Shaping a nanobody against a bacterial DNA repair protein

The surface this nanobody covers has three parts: the exposed edge of a small beta sheet, a helix lying beside it, and a charged patch around a neighboring loop. It belongs to a DNA repair protein from Pseudomonadota, and may be part of just one domain. All structures and outcomes here come from a structure prediction model, and none was measured in an experiment.

Target sequence: MNTMTVDDFHATIEFDPELDMFRGEILGLNGGADFYGKNPKELRTELKRSLQTFLDVCKEKGIEPRRHIA

Starting nanobody: QVQLQESGGGLVQAGGSLRLSCAASGQTYSLALMGWFRQAPGKEREFVALISWYGDNAYYADSVQGRFTISRDNAETTVYLQMNSLKPEDTAVYYCAALEGYDFFSRPRSRYWGQGTQVTVSS

Modelled complex:
Amino acid sequence: MNTMTVDDFHATIEFDPELDMFRGEILGLNGGADFYGKNPKELRTELKRSLQTFLDVCKEKGIEPRRHIA
Amino acid sequence: QVQLQESGGGLVQAGGSLRLSCAASGQTYSLALMGWFRQAPGKEREFVALISWYGDNAYYADSVQGRFTISRDNAETTVYLQMNSLKPEDTAVYYCAALEGYDFFSRPRSRYWGQGTQVTVSS
């Protein structure tokens, strides 16, 4: 499985045949954040945007953004 | 959780143009992509165009690249597909699609589909 990392967050990358492009899923979140792109440059850009959106909402709502692992 | 209302289909002569619209309502901040798929009789549904909900990226199927343009109205949660230089091969039911990319309590993320609008291109 292909992976990508930004700001200590890891994501998995898989091809999505319904969309004919790559789908990313950010790991370790208390929730979920996906991103999409056709090439690695787009994927890194969209990962950063998607992560920032998730974190901003968590901060606004008082939600712990990282998954708690016992 | 997301509701889609689409419009703009119809009958047009080859070489003509049509503009499709799809308005999204509900929990639209959860979306990552929105756009269009199409299905002709006896064929599988195929990707046409998608636009990033939060970004500037637009994606097109090879068969429509250069002829179709997807755009979003920043004042409304509406996505448009401008279809130019239409061919009989473009005849299909066009479906608006909205793809969730966020959740905040580990809920399943969904893909939503509109009711479909018929586009018919006569030669």
């Amino acid at each position: 499985m292909n992976t990508m990392t930004v700001d200590d967050f890891h994501a998995t990358i898989e091809f999505d045949p319904e969309l004919d492009m790559f789908r990313g899923e950010i790991l370790g979140l208390n929730g979920g954040a996906d991103f999409y792109g056709k090439n690695p440059k787009e994927l890194r850009t969209e990962l950063k945007r998607s992560l920032q959106t998730f974190l901003d909402v968590c901060k606004e709502k008082g939600i712990e953004p990282r998954r708690h692992i016992a | 959780q997301v509701q889609l209302q689409e419009s703009g289909g119809g009958l047009v002569q080859a070489g003509g143009s049509l503009r499709l619209s799809c308005a999204a309502s509900g929990q639209t901040y959860s979306l990552a992509l929105m756009g269009w798929f199409r299905q002709a009789p006896g064929k599988e549904r195929e990707f046409v165009a998608l636009i990033s909900w939060y970004g500037d990226n637009a994606y097109y199927a090879d068969s429509v690249q250069g002829r179709f343009t997807i755009s979003r109205d920043n004042a409304e949660t509406t996505v448009y597909l401008q279809m130019n230089s239409l061919k009989p091969e473009d005849t299909a039911v066009y479906y608006c699609a909205a793809l969730e990319g966020y959740d905040f309590f580990s809920r399943p993320r969904s893909r939503y589909w509109g009711q479909g609008t018929q586009v018919t291109v006569s030669s």

Numbering runs sequentially along each chain, without an antibody scheme. Mutations are always in the nanobody, and the residues they contact are the target's. Each variant is built on the template, the best design so far, and compared with it.

The first variant changes N to I at position 57, in CDR2, and S to R at position 106, in CDR3. N57 hydrogen bonds to target E46, while S106 only grazes G31. The variant ranks higher and becomes the template. I57 rests against E46 and R49, and the nanobody's Y102 gains contact with target F54. R106 finds no steady partner, so the likelier benefit is isoleucine lying on the carbon stems of those charged helix residues.

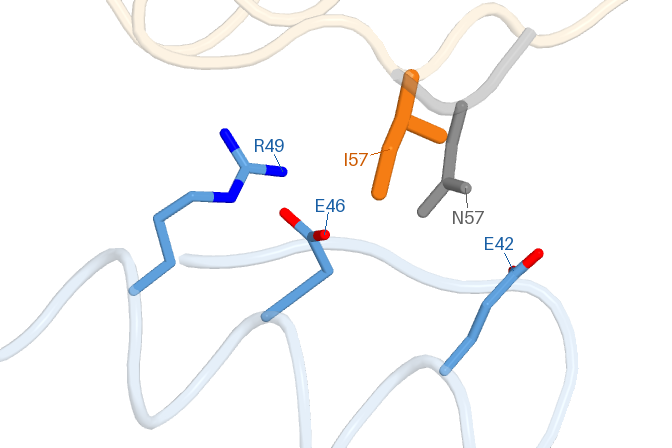
N to I at position 57 near target E42, E46 and R49, with the old side chain gray, the new one orange and the target blue. Each close-up shows one of several predicted models, with close polar atoms joined by dashes; the text follows the consensus of the predictions, so the two can differ.

Next come G to S at position 55, which skims target R49, and D to P at position 103, whose backbone hydrogen bonds to G32. By the model, this variant is far less likely to bind, and it has no reliable pose. Proline lacks an amide hydrogen and restricts the backbone, so it may break the pairing with the sheet edge.

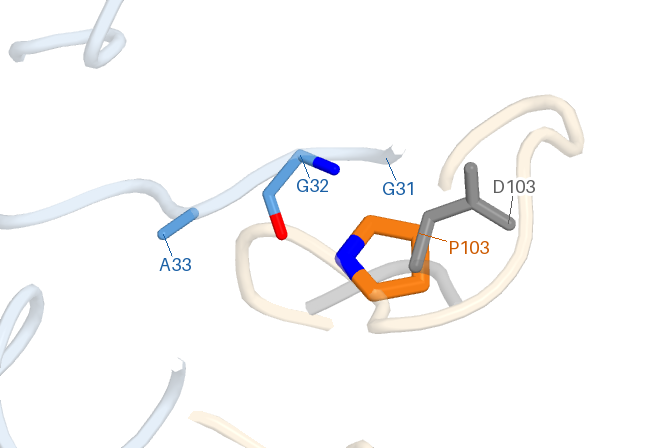
D to P at position 103, overlaid on the template's pose, with target G31, G32 and A33.

Another variant pairs I to Y at position 57 with L to V at position 99. The old residues lie against target E46 and R49, and against L19, respectively. It ranks much lower, and the model cannot place it with confidence. Tyrosine may crowd the helix, or valine may fall short of L19.

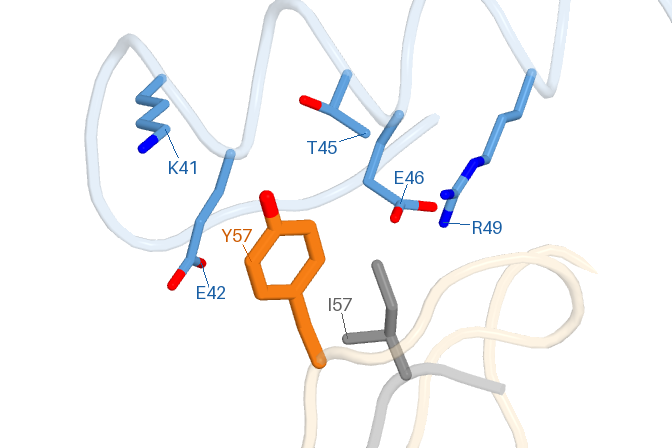
I to Y at position 57, with target E42, T45, E46 and R49.

In CDR3, E to Y at position 100 accompanies Y to L at position 102. E100 brushes target D34 and Y36, while Y102 sits on A33, S50, T53 and F54 and hydrogen bonds to S50. Predicted binding is weaker. Y100 stays peripheral, and L102 keeps the other contacts but loses S50, suggesting that this site suits a longer side chain with a hydroxyl.

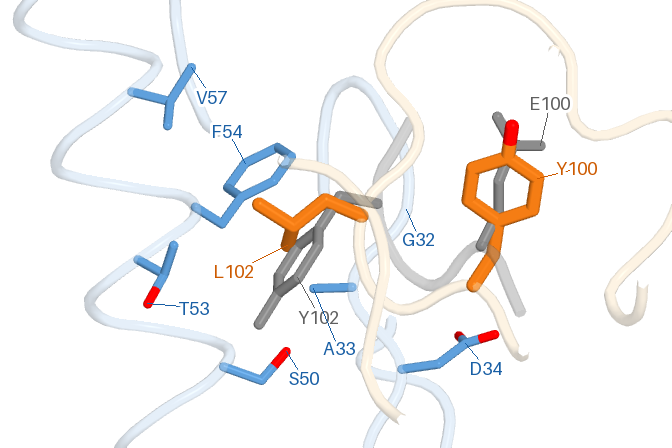
Y to L at position 102 and E to Y at position 100, with target A33, D34, S50, T53 and F54.

Three aromatics change together: Y to R at position 59, Y to N at position 102 and F to Q at position 104. Y59 touches target M21 and the Y36 backbone, Y102 lies between sheet and helix, and F104 covers F54, V57, C58 and I63. The result is far inferior by the score, with no dependable pose. Polar side chains probably cover these greasy surfaces poorly.

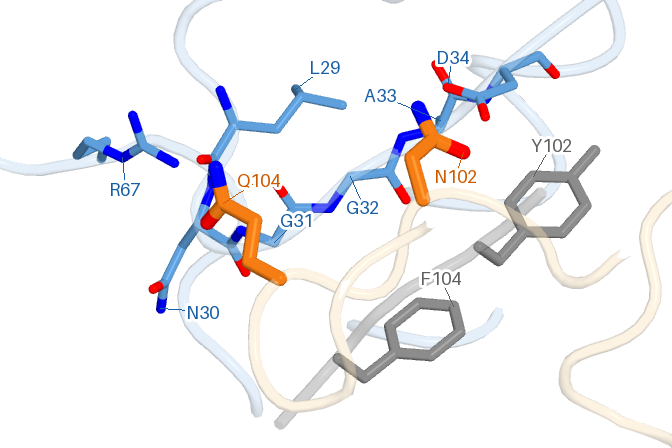
Y to N at position 102 and F to Q at position 104, overlaid on the template's pose, with target N30, G31, G32 and A33.

CDR2 then takes Y to F at position 54, D to L at position 56 and Y to Q at position 59. Y54 leans on target T53, D56 just reaches R49, and Y59 contacts M21 and Y36. The variant ranks far lower and has no convincing placement. Losing the ring over M21 may matter, though any of the three mutations could contribute.

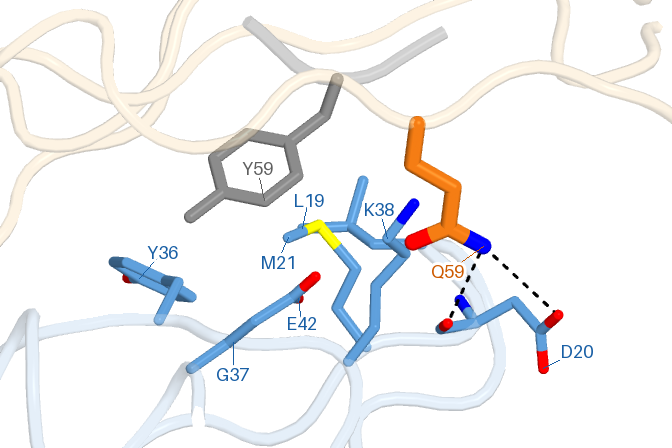
Y to Q at position 59, with target M21, Y36, G37 and K38.

The next mutations are F to V at position 104, R to V at position 109 and R to L at position 111. F104 occupies the hydrophobic patch around target V57, R109 forms salt bridges with E25 and D34, and R111 does so with D16 and E18. The model finds binding much less likely and settles on no pose. Removing both positive charges plausibly leaves those acids without partners.

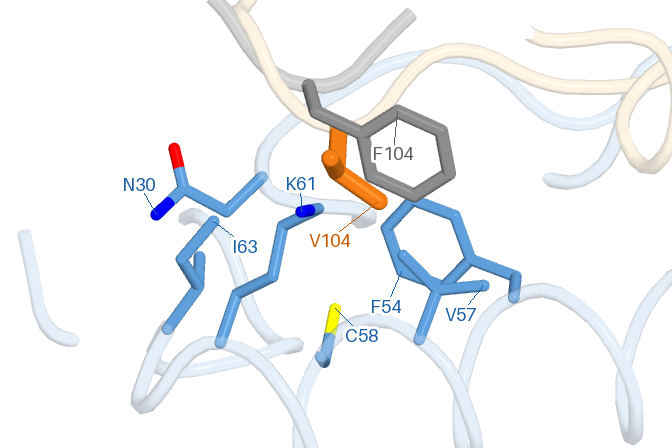
F to V at position 104, with target F54, V57, C58 and I63.

I to S at position 57 replaces the side chain on target E46 and R49, and R to Y at position 109 replaces the partner of E25 and D34. This pair ranks lower, and its pose is uncertain. Serine offers little surface and tyrosine no charge, so either could be responsible.

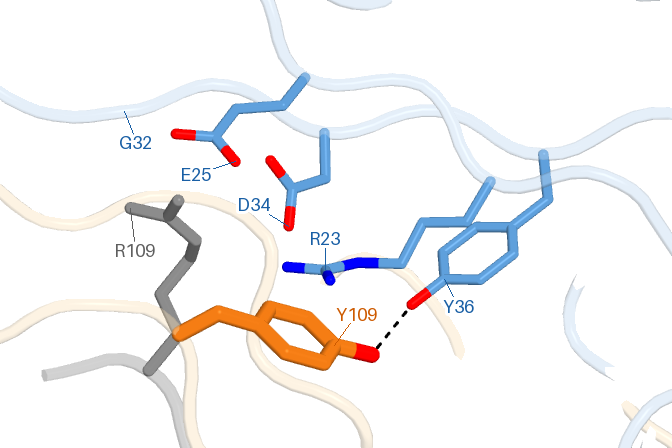
R to Y at position 109, with target R23, E25 and D34.

I to T at position 57, E to Q at position 100 and D to P at position 103 follow. I57 lies on the target helix, E100 hardly meets the sheet, and D103 pairs with the G32 backbone. Predicted binding is much weaker, with no trustworthy pose. Proline at 103 is again a suspect, though it never appears alone.

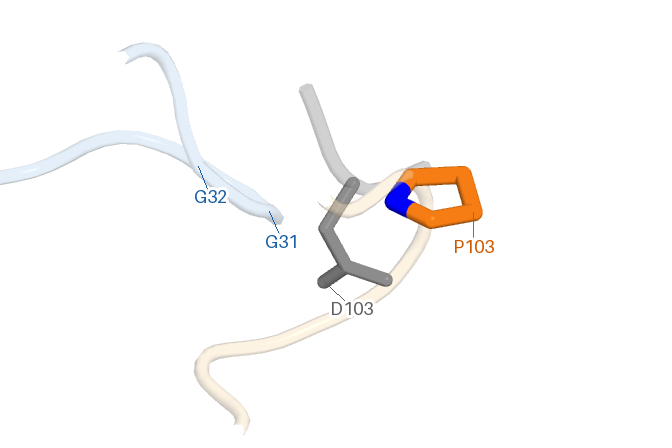
D to P at position 103, overlaid on the template's pose, with target G31 and G32.

I to K at position 57 and R to P at position 109 revisit the contacts with target E46 and R49 and with E25 and D34. The variant is inferior by the score. K57 makes a salt bridge with E42, but P109 scarcely reaches D34, and the nanobody's Y59 and Y60 lose hydrogen bonds. The new charge pair apparently cannot cover those losses.

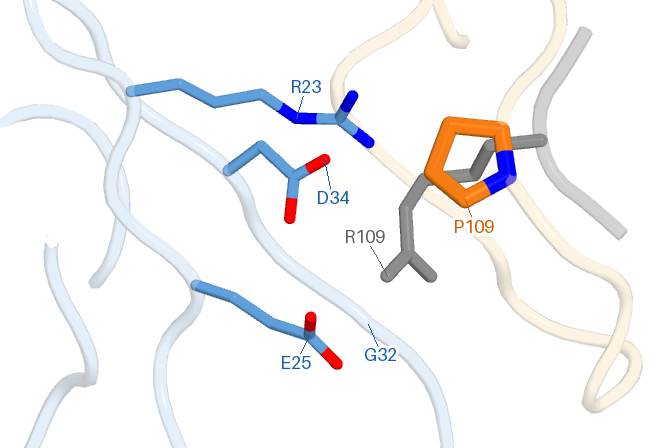
R to P at position 109, with target R23, E25 and D34.

A to I at position 32, in CDR1, comes with L to I at position 99. A32 makes only glancing contact with target Y36, and L99 rests on L19. By the model, this variant is more likely to bind, and it becomes the template. Both isoleucines press against Y36, and I99 keeps L19. Fuller burial of the Y36 ring is a reasonable explanation, although CDR2 hydrogen bonds also rearrange.

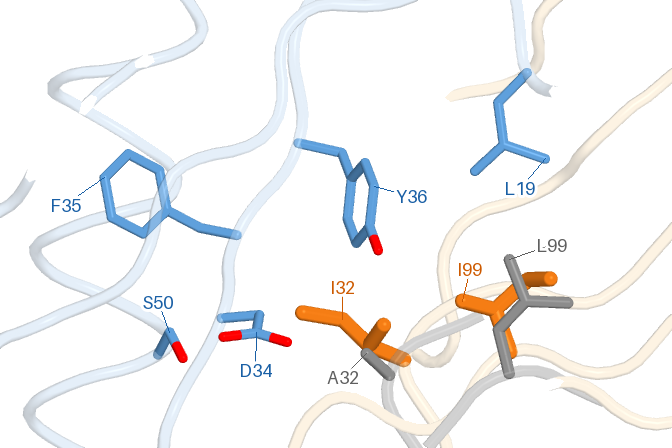
A to I at position 32 and L to I at position 99, with target L19, D34 and Y36.

On this template, F to L at position 104 joins R to Y at position 109. F104 covers target F54, V57, C58 and I63, and R109 pairs with E25 and D34. The ranking drops sharply. L104 trades C58 and I63 for K61, while Y109 hydrogen bonds to the backbone of G32 and A33. The lost salt bridges and shifted packing may both count.

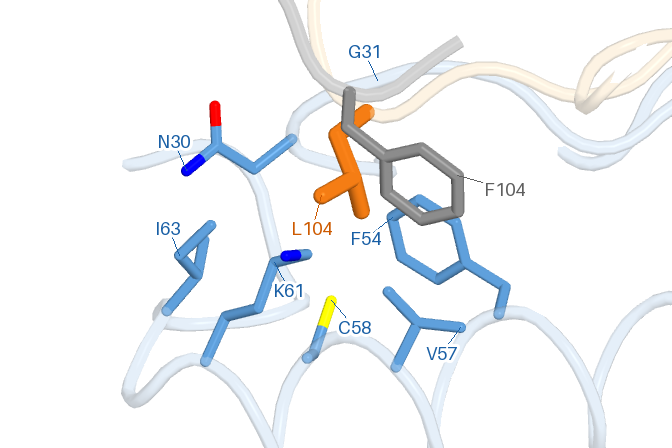
F to L at position 104, with target F54, V57, C58, K61 and I63.

Y to F at position 102 alters the residue that hydrogen bonds to target S50. Alongside it, R to I at position 111 alters the one contacting D16, E18, L19 and Y36. The variant is predicted to bind more weakly. F102 still packs well but has no hydroxyl, I111 makes no lasting contact, and the nanobody's W113 leaves E18. Lost polar contacts are the probable cost.

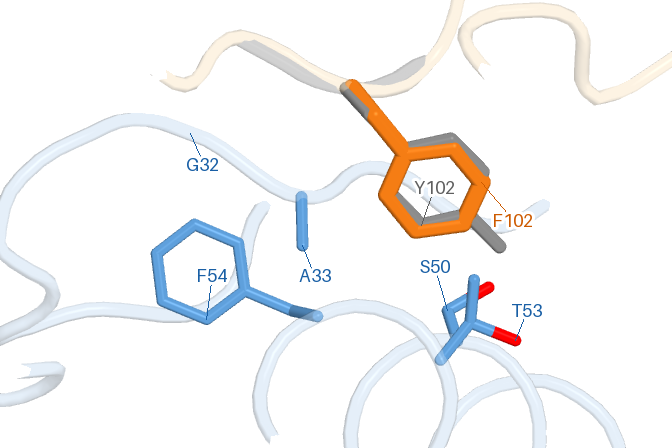
Y to F at position 102, with target A33, S50, T53 and F54.

G to V at position 101 and D to L at position 103 involve residues whose backbones hydrogen bond to target D34 and G32. This variant ranks far lower, and no clear pose emerges. With the two backbones so close, there may be no room for valine where glycine sits.

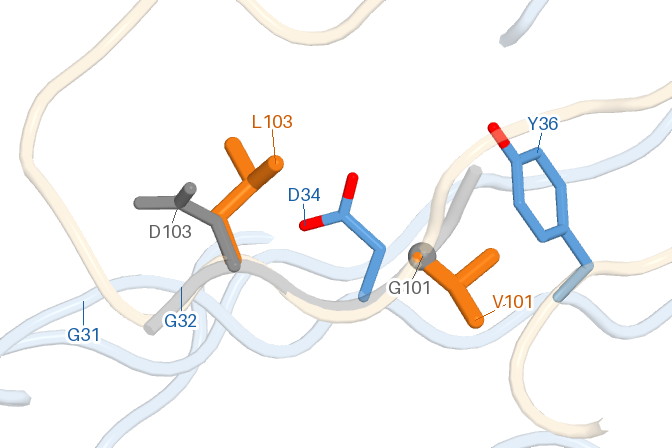
G to V at position 101 and D to L at position 103, with target G31, G32, D34 and Y36.

Y to R at position 54, I to N at position 57 and F to Y at position 104 are combined. Y54 contacts target R49 and T53, I57 now only grazes E46, and F104 sits in the hydrophobic patch. Binding is much less likely by the model, which offers no firm pose. The new arginine could repel target R49, and the new hydroxyl could be unwelcome in the patch.

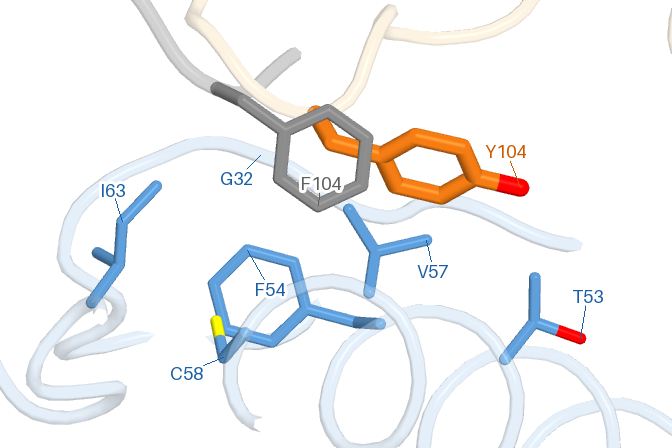
F to Y at position 104, with target F54, V57, C58 and I63.

R to K at position 106 changes a residue now hydrogen bonded to target N30, and R to I at position 111 changes the partner of D16 and E18. The pair ranks lower. K106 has no stable contact, I111 hardly reaches E18, and the nanobody's Y54 and W113 lose contacts too. Both variants with I111 fall behind, which suggests the arginine's salt bridges matter.

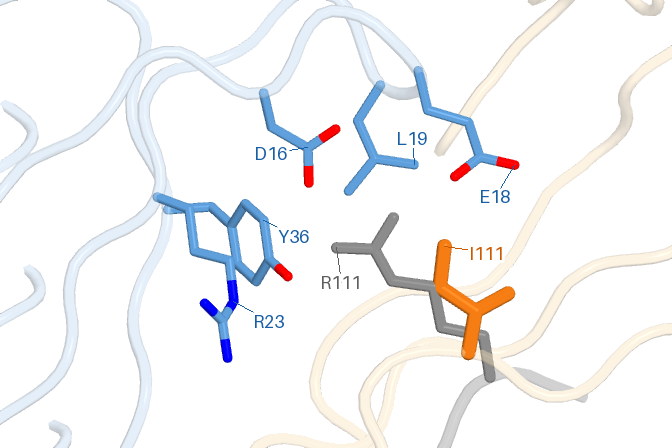
R to I at position 111, with target D16, E18, L19 and Y36.

Then come G to S at position 55, F to I at position 104 and F to G at position 105. Neither G55 nor F105 touches the target steadily, while F104 covers F54, V57, C58 and I63. The variant is superior by the score and becomes the template. S55 hydrogen bonds to E46 and lies against R49, I104 holds V57, C58 and I63, and G105 pairs with the N30 backbone. Glycine may let the loop follow the target further, though no mutation can be credited alone. Serine at 55 is evidently tolerated here, adding to the suspicion of the proline it accompanied earlier.

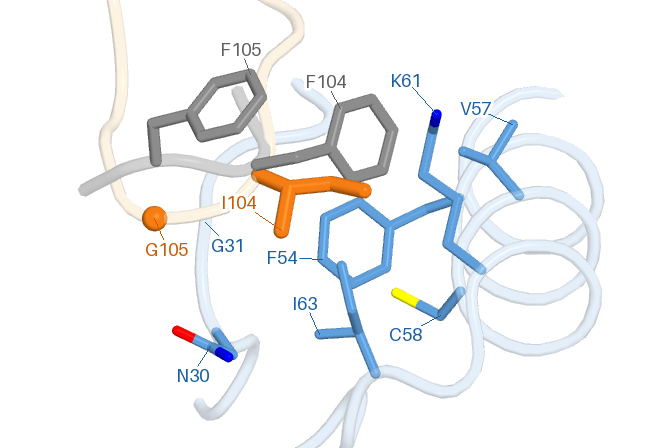
F to I at position 104 and F to G at position 105, with target N30, V57, C58 and I63.

This variant is the best overall, ranking far above the start with a confidently predicted interface. It carries I32, S55, I57, I99, I104, G105 and R106.

Final nanobody: QVQLQESGGGLVQAGGSLRLSCAASGQTYSLILMGWFRQAPGKEREFVALISWYSDIAYYADSVQGRFTISRDNAETTVYLQMNSLKPEDTAVYYCAAIEGYDIGRRPRSRYWGQGTQVTVSS

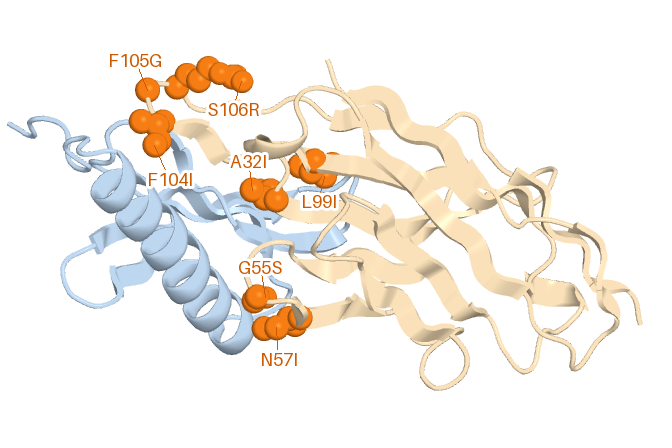
The final complex, with the target pale blue, the nanobody pale orange and the side chains that differ from the start as orange spheres.

The predictions favor a CDR3 that pairs its backbone with target N30 and G32 to D34, with glycine at nanobody positions 101 and 105 and no proline at 103. Around that, they favor hydrophobic cover: isoleucines at 32 and 99 on target Y36, tyrosines at 54 and 102 by the helix, tyrosine at 59 on M21, and isoleucine or phenylalanine at 104 on V57, C58 and I63. Serine at 55 suits target E46, with isoleucine at 57 on the helix nearby.

The target's acids D16, E18, E25 and D34 appear to want arginines, including those at nanobody positions 109 and 111. Since mutations always came in groups, these preferences are inferences, but the model's results argue against removing those charges, crowding the sheet edge or putting polar groups at position 104.